The target is an HNH endonuclease.

Target sequence: MPIRPENRDRYPDNWPDISQHIRFDRAAGRCECVGECGRGTHPGRCPNFHDGEAYGTGSKVVLTTAHLNHQPEDCHPENLRAMCQGCHNAYDAAHRRQTRAETRRRAAENAGQLELPAA

Starting minibinder sequence: DYDDDDDGGTYEQLLKRLALRTKALKFHKAFLKHQKAKFAALLKKVKSGTASPAEVVALYQAKENIADLKAEIPRYKRKIKRVKARIAEKAQ

The structures and binding effects described here are all model predictions, and none should be taken as an experimental finding.

## Step 1: F31L/Q35F

With F31L/Q35F, predicted binding was greatly diminished. On the binder's first helix, F31 had rested against target F24, A28 and G29, while Q35 touched target A28 and hydrogen-bonded to the backbone of D25. The variant could not be placed reliably. Leucine offers less surface and phenylalanine cannot make that hydrogen bond, so either swap could have been responsible. Neither was kept.

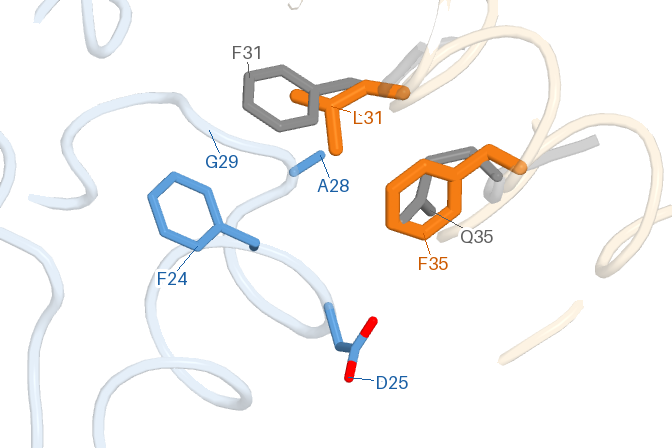
F31L/Q35F near target F24, D25, A28 and G29, with old side chains in gray, new ones in orange and target residues in blue. Here and below, any dashes link polar atoms that lie close in one sampled model; the discussion ignores those that don't recur across predictions.

## Step 2: R21H/K23Y

R21H/K23Y seemed to hurt modelled binding badly and was dropped. These first-helix residues had formed salt bridges, R21 with target E53 and K23 with target D51, although K23 also lay near the like charge of target K60. No convincing complex emerged, plausibly because largely neutral rings were poor partners for those acids.

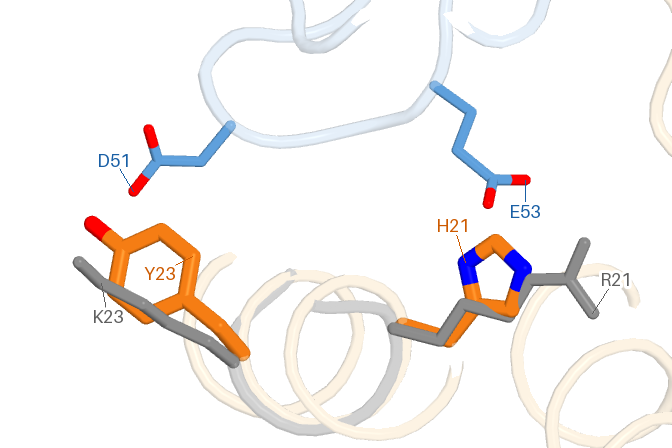
R21H/K23Y laid onto the earlier design's pose, with target D51 and E53.

## Step 3: Y2F/N65A

After Y2F/N65A, computed binding was far worse than that of the starting design, which was retained. Binder Y2, in a loop, had leaned on target P47 and Y55. N65, on the binder's second helix, had touched target A28 and hydrogen-bonded to the backbone of R26. Alanine cannot supply that bond, but with the new pose uncertain and the Y2 hydroxyl also gone, the cause stayed open.

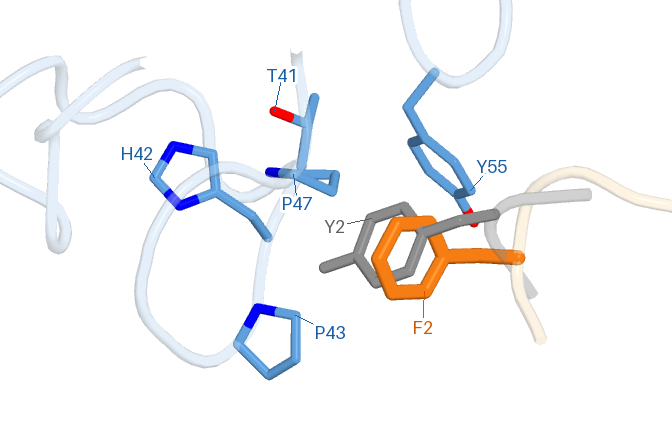
Y2F with target T41, H42, P43, P47 and Y55.

## Step 4: E72N

The single swap E72N sharply diminished predicted binding and was discarded. From the second helix, binder E72 had lain against target F49 and hydrogen-bonded to Y55. Asparagine kept the F49 contact but lost the bond, which suggested that this position needed glutamate's reach, or its charge, to engage the tyrosine.

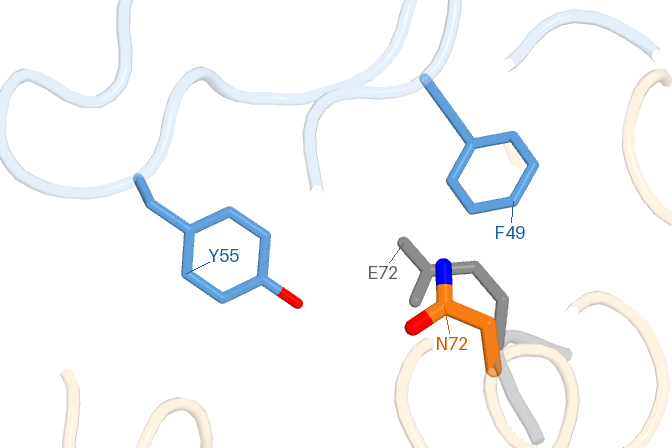
E72N beside target F49 and Y55.

## Step 5: H34Y

H34Y appeared very damaging to modelled binding and was not kept. Binder H34, on the first helix, had only grazed target F24 and D25, yet the variant had no dependable pose. The larger ring may have been hard to accommodate, but such slight contacts did not explain so large a loss.

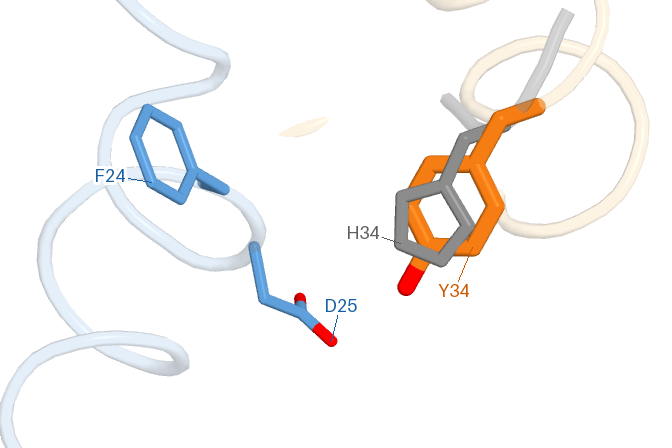
H34Y superimposed on the earlier design's pose, with target F24 and D25.

## Step 6: D68A/K90Q

Predicted binding after D68A/K90Q was better than that of the starting design, and both second-helix swaps were carried forward. Binder D68 had formed a salt bridge with target R30, and alanine simply nestled against that arginine instead. An exposed ion pair can gain little once the cost of shedding water is paid, which may be why it was dispensable. Binder position 90 had no lasting target contact before or after, so D68A was the likelier contributor, though it was never tested alone.

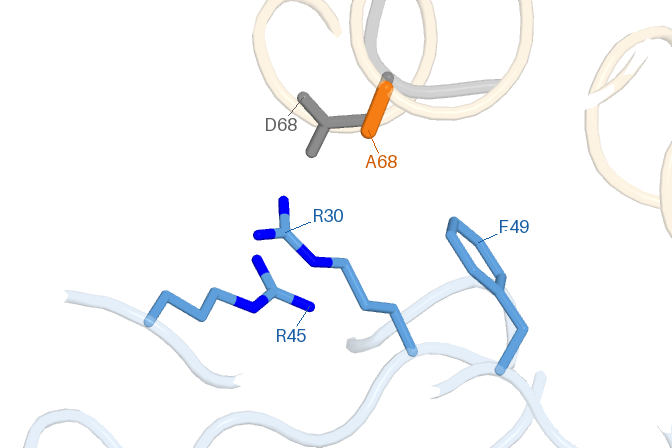
D68A with target R30, R45 and F49.

## Step 7: D3Y

With D3Y, computed binding was essentially preserved. Neither aspartate nor tyrosine at this binder loop position made a persistent contact with the target, so the change in chemistry presumably had little to act on. The best design so far kept D3.

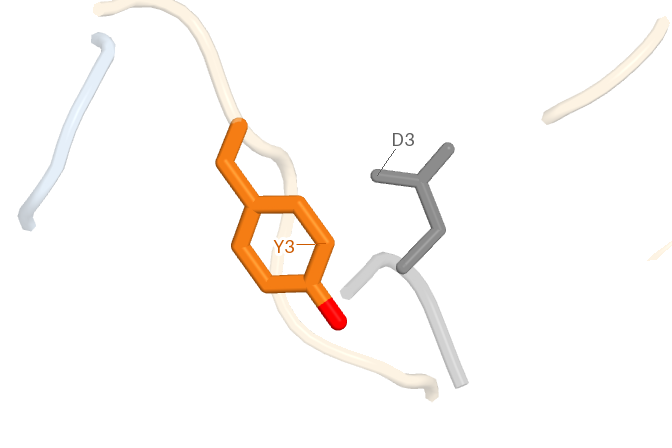
D3Y, with the old binder laid onto the new pose and no target residue close enough to draw.

## Step 8: F27Y/K38E

F27Y/K38E seemed to cost a great deal of predicted binding and was set aside. On the binder's first helix, F27 had lain against target D51, and K38 had formed a salt bridge with target D25. The variant's placement was unresolved. Turning an attraction to D25 into a repulsion was the obvious suspect, though the added hydroxyl at binder position 27 could also have mattered.

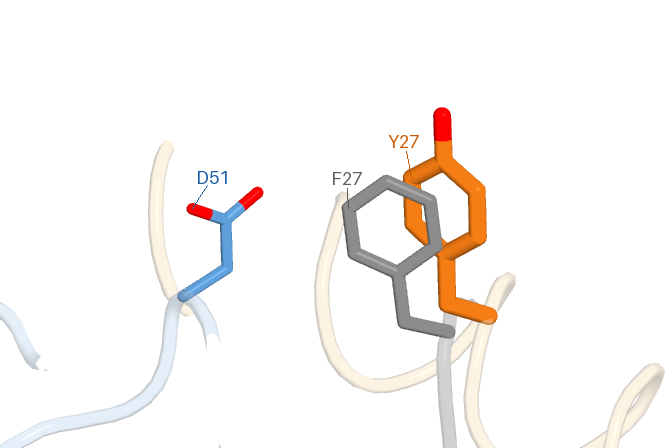
F27Y laid onto the earlier design's pose, beside target D51.

## Step 9: Q61R/N65D

After Q61R/N65D, modelled binding was far worse than that of the best design so far, and both swaps were dropped. Binder Q61, on the second helix, had only brushed target R26, and arginine put a like charge next to it. Binder D65 still touched target A28 and gained a salt bridge with R45, but lost the hydrogen bond to the R26 backbone. Binder Q35 also lost its bond to the target D25 backbone. The new ion pair apparently could not make up for the repulsion and the lost bonds.

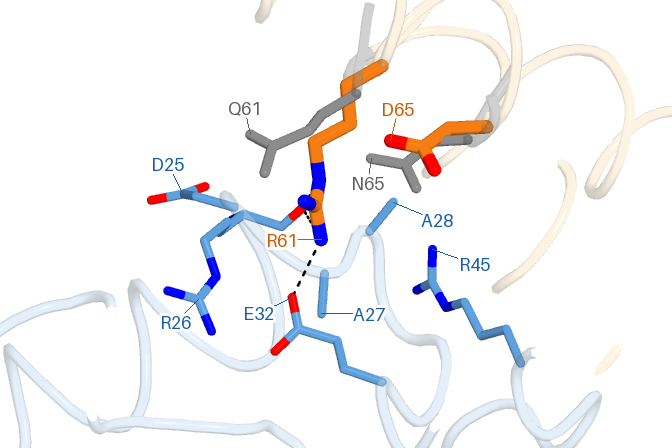
Q61R/N65D among target D25, R26, A28 and R45.

## Step 10: A68N/L69R

In the A68N/L69R variant, predicted binding was severely diminished, so neither swap was kept. On the second helix, binder A68 had sat against target R30 and binder L69 against target F49. No trustworthy pose remained. Both swaps put larger, polar side chains where nonpolar ones had fitted, and either may have spoiled the packing.

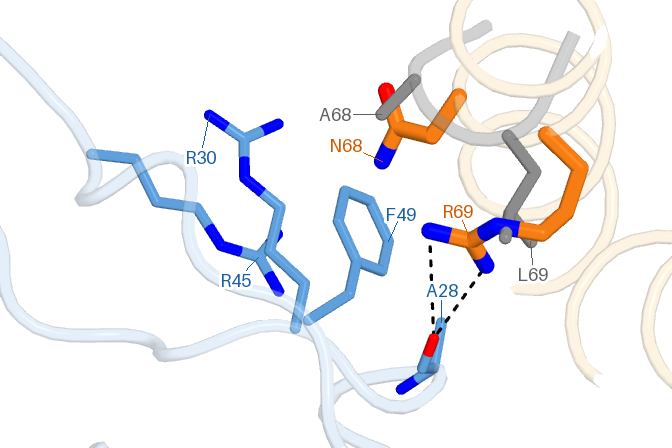
A68N/L69R with target A28, R30, R45 and F49.

## Step 11: L69F

L69F looked very harmful to computed binding and was discarded. An aromatic partner for target F49 might seem a natural replacement for the binder's leucine, but the variant found no well-defined pose. Since the position stayed hydrophobic, the trouble was probably the size and rigid shape of the ring.

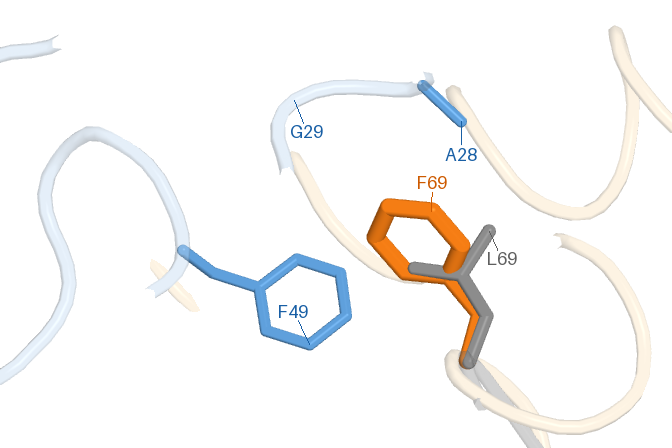
L69F superimposed on the earlier design's pose, with target A28, G29 and F49.

## Step 12: N65D/A68G

Predicted binding after N65D/A68G fell far below that of the best design so far, which stood unchanged. The complex could not be modelled with confidence. Unlike binder N65, aspartate cannot donate a hydrogen bond to the target R26 backbone, as step 9 had suggested. Glycine removed the methyl group that met target R30 and may also have loosened the binder's helix. These effects could not be separated.

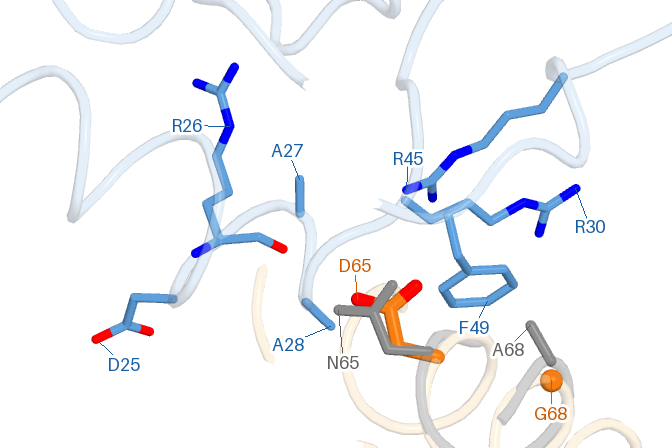
N65D/A68G laid onto the earlier design's pose, near target R26, A28, R30 and R45.

## Step 13: H28N/A68V

With H28N/A68V, modelled binding was again greatly diminished, and the pair was dropped. Binder H28, on the first helix, had rested against target F49, and binder A68 against target R30. The new arrangement was too uncertain to read. Losing the ring beside F49 could have been costly, as could introducing valine, which is bulkier than alanine and less comfortable in a helix.

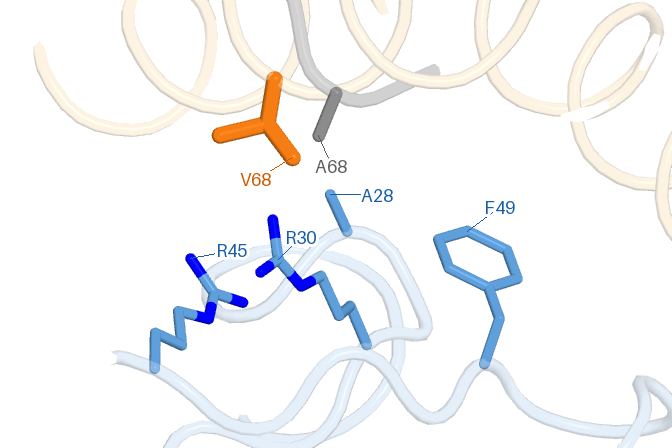
A68V with target A28, R30, R45 and F49.

## Step 14: H28Y/F31Y

H28Y/F31Y seemed to help predicted binding, and both swaps joined D68A/K90Q in the best design so far. Each tyrosine kept its predecessor's contacts, binder Y28 with target F49 and binder Y31 with target F24, A28 and G29. Further along the first helix, binder H34 gained a hydrogen bond to target D25. The rings may have preserved the packing while seating the helix more favorably, but neither swap could be credited alone.

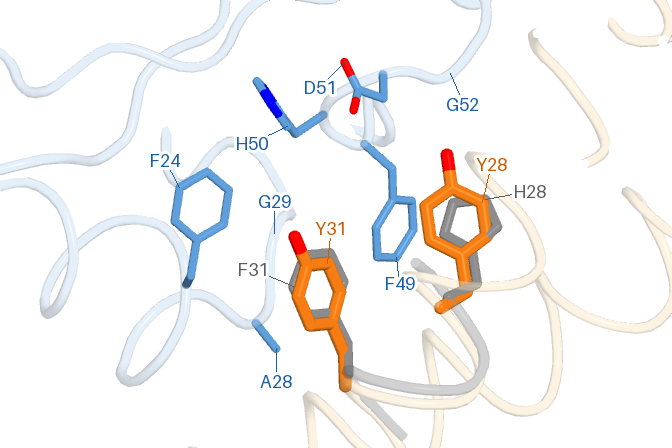
H28Y/F31Y with target F24, A28, G29 and F49 through G52.

## Step 15: Q35N/K79G

After Q35N/K79G, computed binding was much worse than that of the best design so far, so both swaps were set aside. Binder Q35 had hydrogen-bonded to the target D25 backbone, and K79, on the binder's second helix, had formed a salt bridge with target E53. No reliable pose was found. Asparagine may have been too short for the bond, while glycine gave up the charge and probably some helix stability.

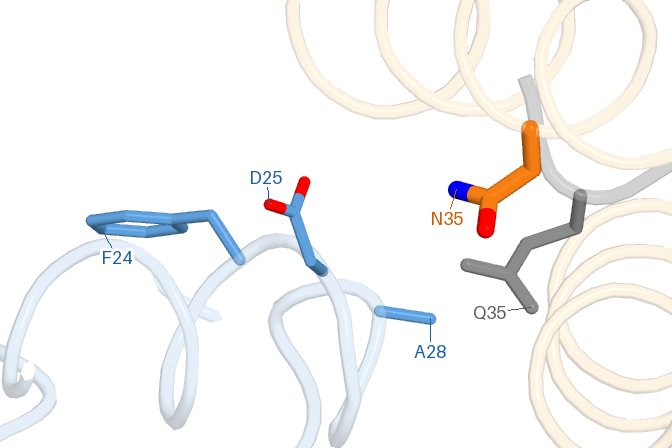
Q35N near target F24, D25 and A28.

## Step 16: L69Y

L69Y diminished predicted binding and was not carried forward. The tyrosine kept leucine's contact with target F49, reached R30 and hydrogen-bonded to the A28 backbone. Nearby, binder N65 gained a hydrogen bond to target R30, and binder A68 met target F49.

The losses were on the binder's first helix: Y31 left target F24, and H34 and Q35 lost their hydrogen bonds to target D25. As with L69F, the ring was probably too bulky, here making local contacts at the expense of the neighboring helix.

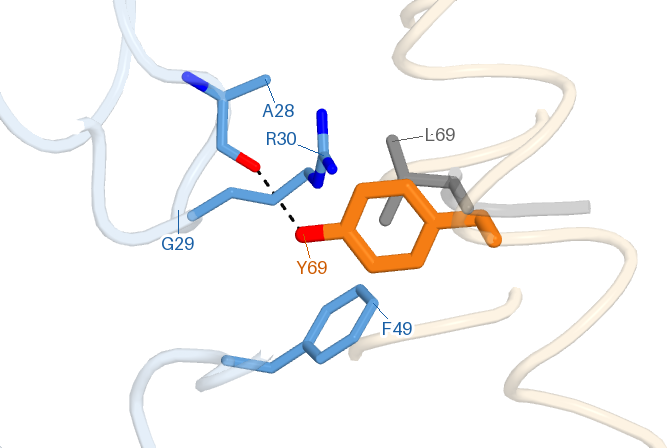
L69Y among target A28, G29, R30 and F49.

## Step 17: F27L

F27L appeared to help modelled binding and was kept. By this stage binder F27 only skimmed target D51, whereas leucine settled against it. Its neighbor on the first helix, Y28, also gained a hydrogen bond to the backbone of target F49. The smaller side chain may have let the helix fit this stretch of the target more closely.

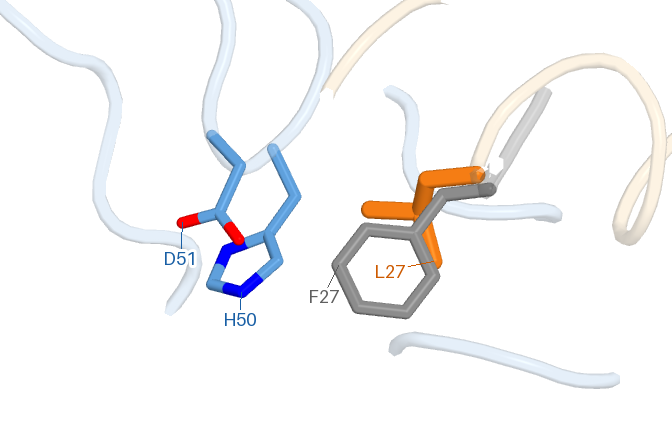
F27L beside target H50 and D51.

## The resulting design

The best design overall carried F27L/H28Y/F31Y/D68A/K90Q. It was predicted to bind far better than the starting design, with a confidently modelled interface.

Final sequence: DYDDDDDGGTYEQLLKRLALRTKALKLYKAYLKHQKAKFAALLKKVKSGTASPAEVVALYQAKENIAALKAEIPRYKRKIKRVKARIAEQAQ

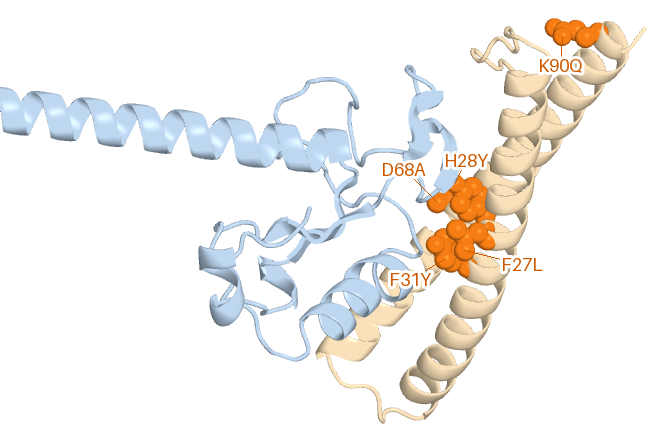
The whole final complex, with the target in pale blue, the binder in pale orange and side chains that differ from the start as orange spheres.

## What this target wants

On the binder's first helix, the predictions favored leucine at 27 against target D51 and tyrosines at 28 and 31. Binder Y28 combined ring packing against target F49 with hydrogen bonds to the backbone of F49, H50 and G52, while binder Y31 covered target F24, A28 and G29. On the second helix they favored compact nonpolar residues: leucine at 69 against target F49, and alanine at 68, although its contact with target R30 was not among those in the final interface.

Around this core, the favored design had polar side chains of suitable reach and charge. Binder H34, Q35 and K38 engaged target D25, binder N65 bonded to the target R26 backbone, and binder E72 and R75 held target Y55. Target E53 paired with binder R21 and K79. Binder L20 and Y76 also met the target around E53, and binder E64 paired with target R45, but these positions were never varied.

The predictions argued most directly against aromatic rings at binder position 69, tyrosine at 34 and asparagine at 72, each tested alone. Paired swaps also cautioned against replacing the amides at 35 and 65 or removing the positive charges facing target D25 and E53. New contacts were no help to predicted binding in the variants that gave up the first helix's hydrogen bonds to target D25.